# Fitting a minibinder to a cupin domain

The target is a cupin domain-containing protein from Actinomycetota. Its site combines strands and loops, where aromatic side chains lie alongside polar and acidic ones.

Target sequence: MHVSKADVPPTLPGFAARAVGDLPTLWEGFAKLVGVGLDITAFGVNIMDLPPDYATTPHDESETGQQELYVALRGAGAVVIDGERHRLDGEHLVAVDAGTGRVLSSGPEGLRVLCIGGVPGGVYERPAWTSDA

Starting binder, 91 residues long: SDMEEVLREAVREGKITEEQAEELREIYEDNINAKDYTPSELKDVKAVLRSAFKWAIREIDKYRKGEISEEELEKVKRFLRQQSEIPPGPV

Predicted starting complex, target first:
């Protein structure tokens, strides 16, 4: 009897890939759980589908300590900070520090937004090659 | 209230029926009474509901014109019922 095949567990694939439509959701698809669906443990990430002319509850991330990046995947809107609208669409990005209050607002076509969060000074490190710049 | 005026105007404009307005009113009241909100929190919740309900009124108008299905309309109404459950910044 050879022991080799019983002693070598299957290699995990090392990646996950899913269509947005196949992600787990909450609130009738308002939140698409990217981190859950792709087994991402290094940072927080979800997609929100805001209906047309919608605005979120004002909030900050003081409780989590998370810096957040917002990326428009479809449609357009804004991140509203201190009453000022900061455009969010396919060509404009917004990053917000944990202590800064914000509202996400969608335009007349709605907004699909990718929301990414992480704690500054956490475990994530930039790849070594980025320091050559 | 400001929401009551929004609903009455939508009925006057023919966008929704009296029955649909009553259903929306019930959903609104359920949301604002879902938790023991502080006055500041309640103000924020009412602002979210105002935008969500104006959108929902447009969706009901589309439904009445045959532009969206009953299933799509029921999804809109289920989403409205869940507004008090959505945490700020779900990341």
């Amino acid at each position: 009897m050879h022991v080799s095949k019983a002693d070598v567990p299957p290699t995990l694939p090392g990646f996950a890939a899913r269509a947005v439509g196949d992600l787990p959701t909450l609130w009738e698809g308002f939140a698409k759980l990217v981190g859950v669906g792709l087994d991402i443990t290094a940072f927080g990430v979800n997609i929100m589908d805001l209906p047309p002319d919608y605005a979120t509850t004002p909030h900050d991330e003081s409780e989590t300590g998370q810096q957040e990046l917002y990326v428009a995947l479809r449609g357009a809107g804004a991140v509203v900070i201190d009453g000022e609208r900061h455009r969010l669409d396919g060509e404009h990005l917004v990053a917000v520090d944990a202590g800064t209050g914000r509202v996400l607002s969608s335009g007349p076509e709605g907004l699909r937004v990718l929301c990414i969060g992480g704690v500054p000074g956490g475990v994530y490190e930039r790849p070594a090659w980025t320091s050559d710049a | 209230s400001d929401m009551e005026e929004v609903l009455r105007e939508a009925v006057r404009e023919g966008k929704i029926t009296e029955e649909q307005a009553e259903e929306l009113r019930e959903i609104y009241e359920d949301n604002i009474n879902a938790k023991d909100y502080t006055p500041s929190e309640l103000k924020d919740v009412k602002a979210v509901l105002r935008s969500a309900f104006k959108w929902a009124i447009r969706e009901i108008d589309k439904y009445r014109k045959g532009e969206i299905s009953e299933e799509e309309l029921e999804k809109v109404k289920r989403f409205l019922r869940q507004q008090s459950e959505i945490p700020p910044g779900p990341v």

At the outset, the binder's third helix lies along the target loop from Pro51 to Pro58. Its fourth helix meets target Trp27, Glu28, Phe30 and Tyr54, and its C-terminal loop, the tail, reaches the target's strands. All structures and binding outcomes here come from computation, and none has been measured.

Each candidate is built from the best design so far, the incumbent, and compared with it.

## 1. Positions 78 and 85

What happens if we mutate arginine 78 to valine and glutamate 85 to arginine in the binder's fourth helix? Predicted binding is greatly reduced. Arg78 forms a salt bridge with target Glu28, while Glu85 only grazes target Trp27. Losing that charge pair may matter, but the candidate cannot be placed reliably on the target, and neither mutation is tested alone.

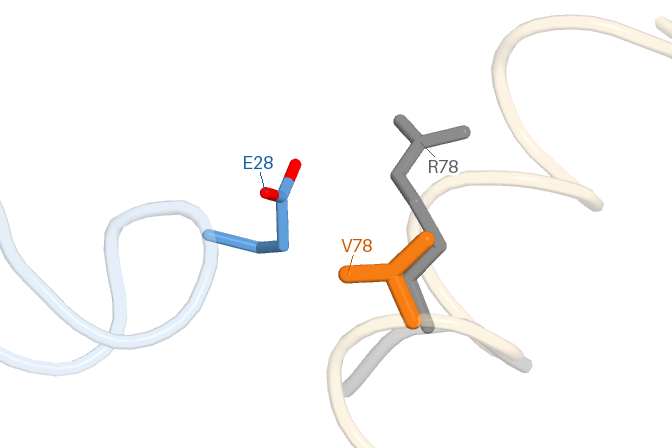
Arginine 78 to valine beside target Glu28, with the old side chain gray, the new one orange and target residues blue. These views use one predicted model apiece and draw its polar contacts as dashes; the text counts only contacts that most of the models share.

## 2. Position 83

How does glutamine 83 to tyrosine fare in the same helix? It underperforms badly in silico. The glutamine hydrogen-bonds to target Tyr54, whereas the new ring rests against target Tyr54 and Thr57. Contacts along the binder's third helix also shift, suggesting that the bulkier residue disturbs its surroundings as well as giving up a bond.

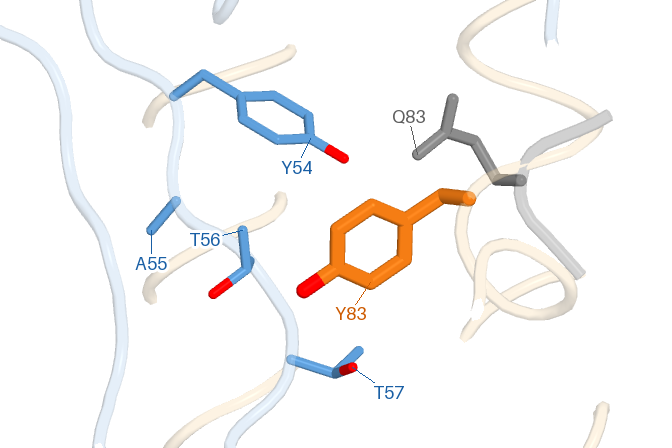
Glutamine 83 to tyrosine, with target Tyr54 through Thr57.

## 3. Position 52

What about alanine 52 to glutamate, in the binder's third helix? This is predicted to be very harmful. Both side chains touch target Tyr54, so the contacts alone do not explain it. Perhaps a spot against an aromatic ring suits a methyl group better than a larger carboxylate that prefers water.

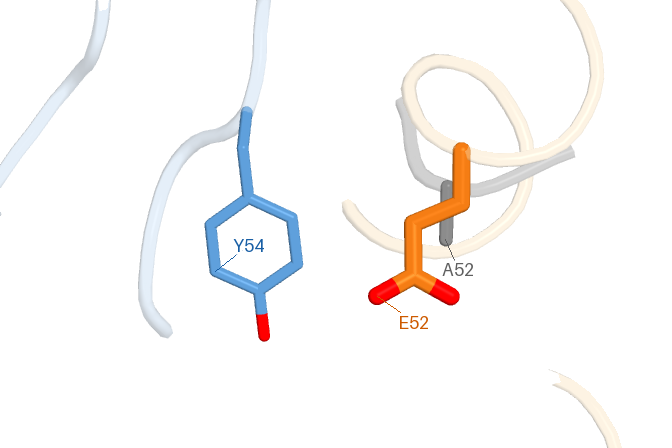
Alanine 52 to glutamate, with target Tyr54.

## 4. Positions 86 and 88

In the binder's tail, what follows from isoleucine 86 to leucine together with proline 88 to lysine? The modelled interface deteriorates sharply. In the incumbent, Ile86 sits against target Trp27 and Phe30, and Pro88 against target His59. The candidate's placement is too uncertain to assign new contacts. Altered shape, added charge or a looser backbone could each contribute.

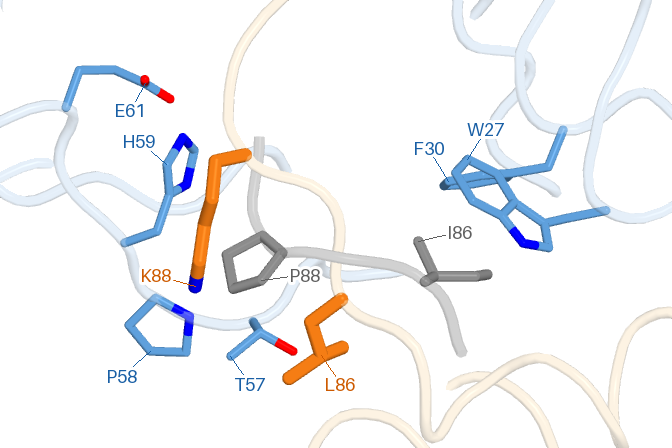
Isoleucine 86 to leucine and proline 88 to lysine, overlaid on the earlier pose near target Trp27, Phe30 and His59.

## 5. Position 86

And isoleucine 86 to valine on its own? It is predicted to weaken binding. Valine keeps both the branched shape and the contacts with target Trp27 and Phe30, but with one carbon fewer it probably fills the space beside those rings less well.

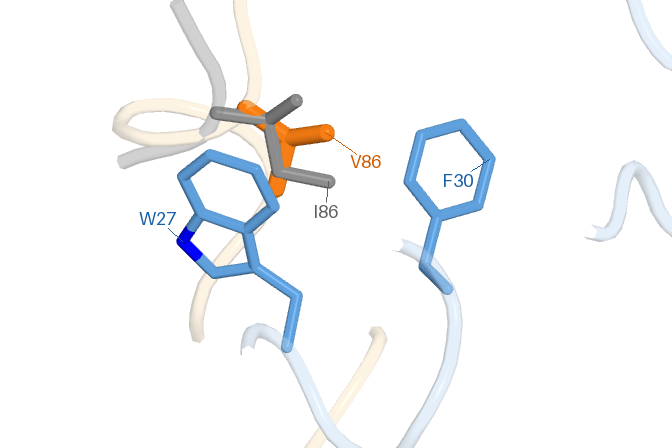
Isoleucine 86 to valine, with target Trp27 and Phe30.

## 6. Position 88

What would you expect from proline 88 to phenylalanine, further along the tail? Predicted binding is improved. Where proline simply leans on target His59, phenylalanine makes a backbone hydrogen bond to it and touches target Phe30, Thr56 and Thr57. Binder Pro90 also trades target Met48 for Glu61 and Thr64. The broader packing and added bond plausibly explain the gain, and this candidate becomes the incumbent.

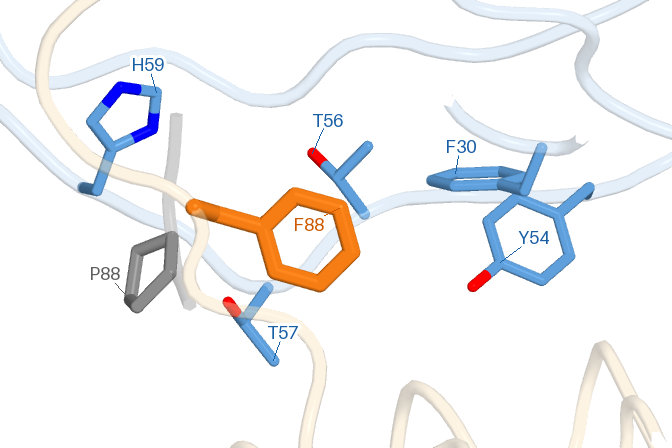
Proline 88 to phenylalanine, with target Phe30, Thr56, Thr57 and His59.

## 7. Position 88

Suppose we now take phenylalanine 88 to valine? The candidate underperforms in silico, so Phe88 stays. Valine touches only target His59 and lacks the backbone hydrogen bond, which suggests that being hydrophobic is not enough here.

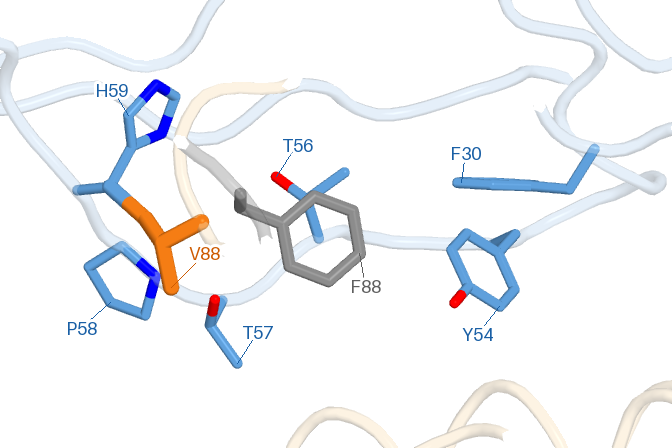
Phenylalanine 88 to valine, with target Phe30, Thr56, Thr57 and His59.

## 8. Position 55

Back in the binder's third helix, what does tryptophan 55 to tyrosine do? Predicted binding is essentially unchanged. Either ring lies against target Pro51 and Pro52, and aromatic faces generally pair well with proline. Binder Phe79 loses touch with target Trp27 at no evident cost. The incumbent keeps its tryptophan.

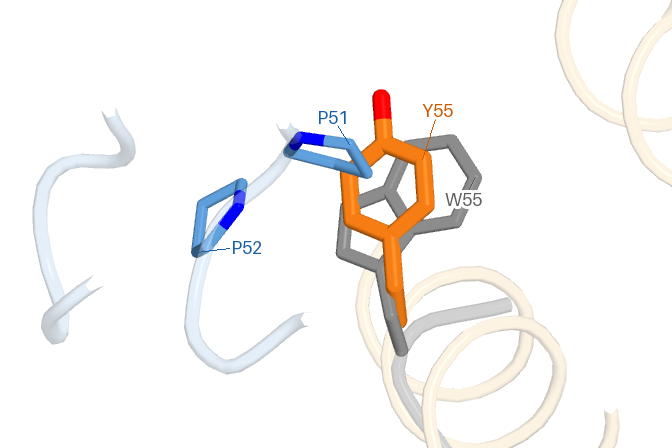
Tryptophan 55 to tyrosine, with target Pro51 and Pro52.

## 9. Positions 46 and 90

How does the binder respond to lysine 46 to glutamate in the third helix, plus proline 90 to phenylalanine in the tail? The modelled interface improves, and both mutations carry forward.

Pro90 touches target Glu61, Thr64 and Pro127, with a backbone hydrogen bond to target Trp129. Phe90 instead settles against target Phe30, Met48 and Thr56, with a backbone hydrogen bond to target Asn46. Meanwhile, binder Phe88 gives up target Phe30 and Thr56, and binder Val91 loses its backbone bond to target Tyr124. Binder position 46 makes no lasting contact in either form. The new ring's hydrophobic packing is a plausible explanation, but the paired mutations cannot be credited separately.

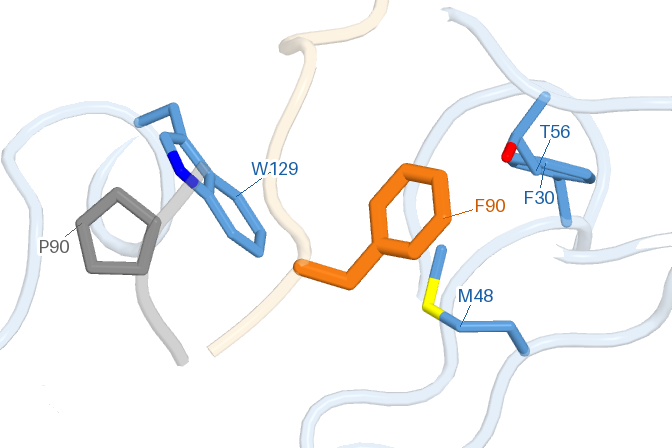
Proline 90 to phenylalanine, with the old binder overlaid on the new pose near target Phe30, Met48, Thr56 and Trp129.

## 10. Position 79

What comes of phenylalanine 79 to asparagine, in the binder's fourth helix? It is predicted to weaken binding severely. The phenylalanine spans target Trp27, Glu28, Phe30, Pro51 and Tyr54. No dependable arrangement emerges with asparagine, but a small polar amide seems a poor match for this largely nonpolar patch.

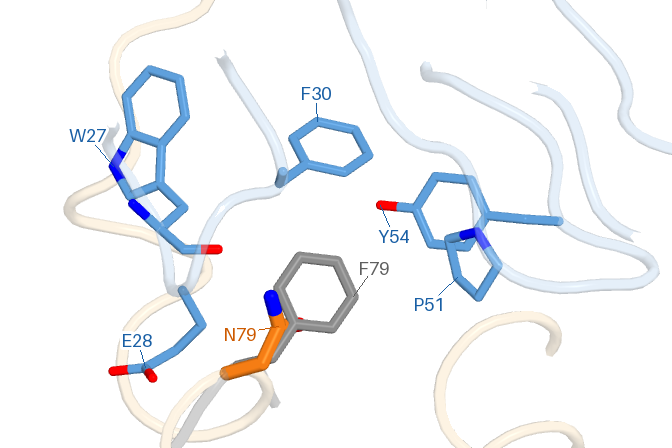
Phenylalanine 79 to asparagine, overlaid on the earlier pose near target Trp27, Glu28, Phe30, Pro51 and Tyr54.

## 11. Position 79

What if the mutation is phenylalanine 79 to leucine? Predicted binding is again far below the incumbent's. Leucine retains target Trp27, Glu28 and Phe30 but misses Pro51 and Tyr54. The ring's reach across the patch appears to matter beyond its hydrophobicity.

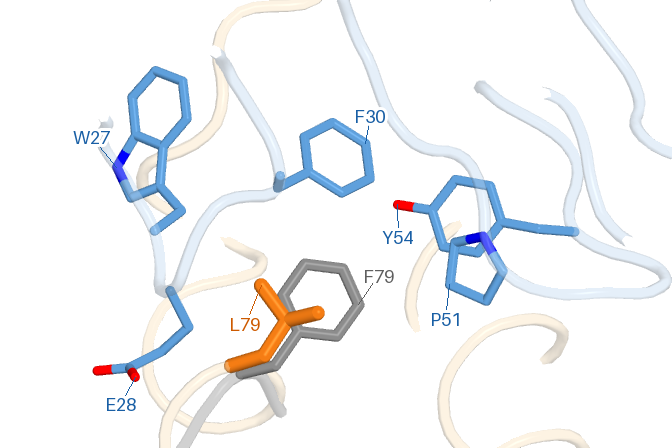
Phenylalanine 79 to leucine, with target Trp27, Glu28, Phe30, Pro51 and Tyr54.

## 12. Position 85

Later in that helix, what is the effect of glutamate 85 to alanine? It is predicted to be harmless, though no better, and is not adopted. Both residues merely brush target Trp27, so there is presumably little to lose. A new hydrogen bond from binder Gln82 to target Glu28 brings no clear benefit.

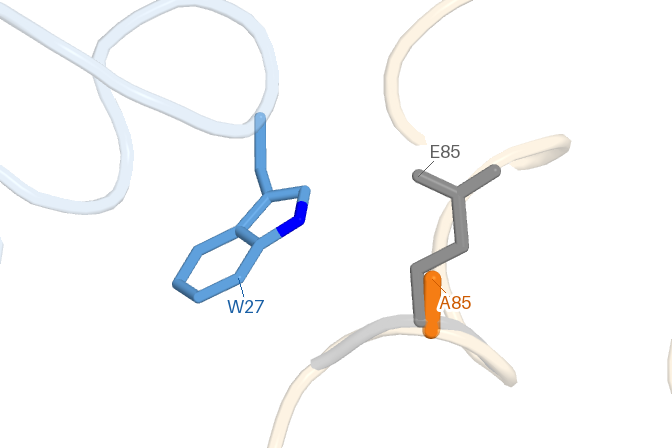
Glutamate 85 to alanine, with target Trp27.

## 13. Position 82

One turn away, how does glutamine 82 to asparagine turn out? The modelled interface deteriorates. Both amides touch target Trp27, although the shorter one may fit less snugly. Binder Phe79 also parts from that tryptophan, but the same loss is tolerated in candidate 8, so the cause remains uncertain.

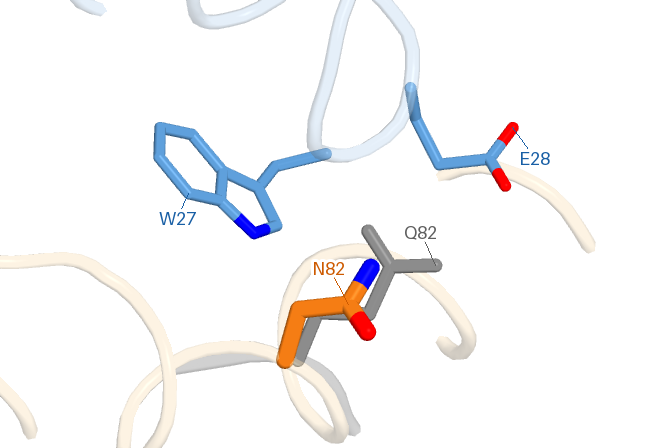
Glutamine 82 to asparagine, with target Trp27 and Glu28.

## 14. Position 79

Where does phenylalanine 79 to glutamine leave the binder? It underperforms by a wide margin in silico. Glutamine keeps target Glu28 and Phe30 but loses Trp27, Pro51 and Tyr54. Binder Trp55 also leaves target Pro52, and the salt bridge from binder Arg58 to target Asp53 breaks. The phenylalanine may help seat the neighboring helix too.

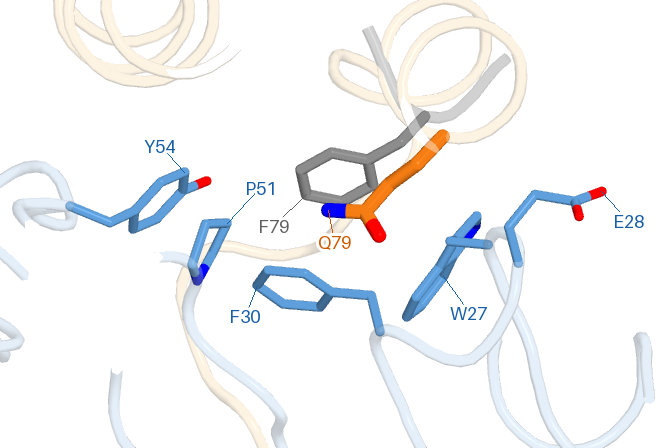
Phenylalanine 79 to glutamine, with target Trp27, Glu28, Phe30, Pro51 and Tyr54.

## 15. Position 48

What do you make of valine 48 to asparagine, in the binder's third helix? It is predicted to strengthen binding and joins the incumbent. Asparagine preserves valine's packing against target Thr56 and Thr57 while adding hydrogen bonds to target Tyr54 and the backbone of target Ala55. An amide can satisfy polar groups that valine cannot, which likely accounts for the improvement.

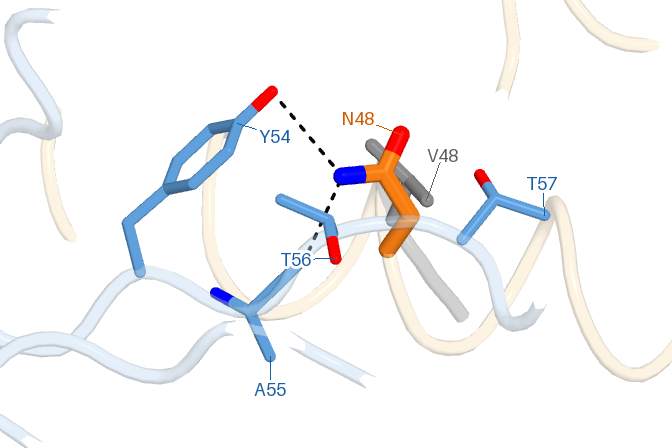
Valine 48 to asparagine, with target Tyr54 through Thr57.

## 16. Positions 82 and 88

What if we pair glutamine 82 to glutamate in the fourth helix with phenylalanine 88 to proline in the tail? Predicted binding is about the same, and the incumbent stands. Glu82 still touches target Trp27, despite sitting near the like charge of target Glu28. Pro88 loses target Thr57 but keeps both the packing and the backbone hydrogen bond with target His59. Binder Phe90 gains target Leu104 and Cys115. The ring at 88 may matter less once Phe90 is present, though the two mutations could also offset each other.

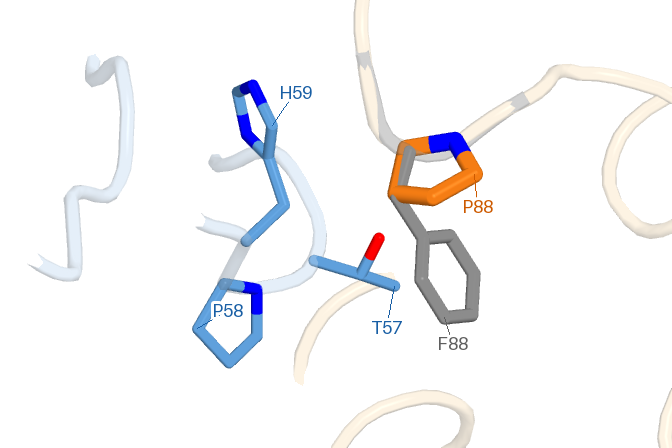
Phenylalanine 88 to proline, with target Thr57, Pro58 and His59.

## 17. Position 85

How about glutamate 85 to leucine, in the fourth helix? The candidate roughly matches the incumbent in silico and is set aside. Like glutamate, leucine hardly reaches target Trp27, so its hydrophobic surface probably goes unused. New contacts elsewhere, including binder Ser51 against target Ala55, yield no clear gain.

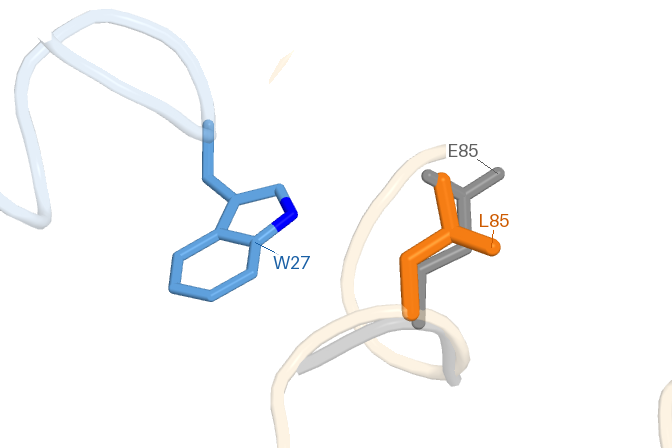
Glutamate 85 to leucine, with target Trp27.

## 18. Position 86

What does isoleucine 86 to phenylalanine do in the tail? It is predicted to be harmful. The ring still meets target Trp27 and Phe30, but binder Lys75, Phe79 and Phe88 lose target Glu28, Trp27 and Thr57, respectively. Although binder Phe90 gains contacts, the extra bulk seems to unsettle the surrounding fit.

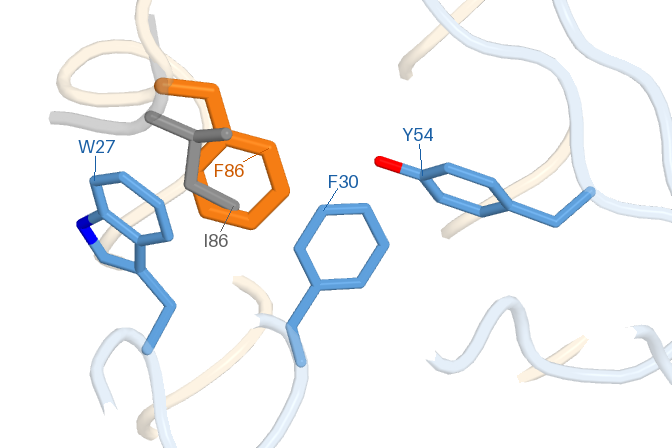
Isoleucine 86 to phenylalanine, with target Trp27, Phe30 and Tyr54.

## The resulting design

The best design is candidate 15, which far outperforms the start in silico. It carries lysine 46 to glutamate, valine 48 to asparagine, proline 88 to phenylalanine and proline 90 to phenylalanine.

Final sequence: SDMEEVLREAVREGKITEEQAEELREIYEDNINAKDYTPSELKDVEANLRSAFKWAIREIDKYRKGEISEEELEKVKRFLRQQSEIPFGFV

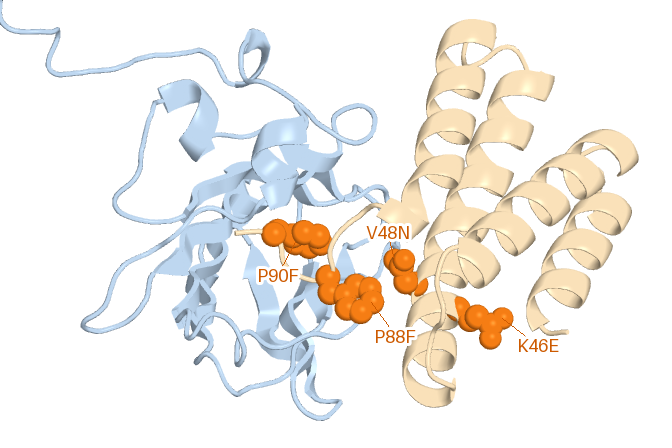
The final complex, with the target pale blue, the binder pale orange and side chains that differ from the start as orange spheres.

## What does this target want from a binder?

The predictions favor well-fitted hydrophobic side chains against target Trp27 and Phe30: phenylalanine at binder position 79 and isoleucine at 86. They also favor binder Phe90, though it is tested only alongside Glu46. Phenylalanine helps at binder position 88, yet proline is tolerated in a later double mutant that keeps the backbone bond to target His59.

Around target Tyr54, they favor hydrogen-bonding amides, binder Asn48 and Gln83, and a small alanine at binder position 52. Either tryptophan or tyrosine serves at binder position 55, while 85 accepts glutamate, alanine or leucine.

On the binder, the predictions argue against smaller, nonaromatic residues at 79, valine or phenylalanine at 86, valine at 88, glutamate at 52, asparagine at 82 and tyrosine at 83. Keeping the salt bridge from binder Arg78 to target Glu28 and avoiding lysine at 88 also look prudent, although each inference rests on a double mutation.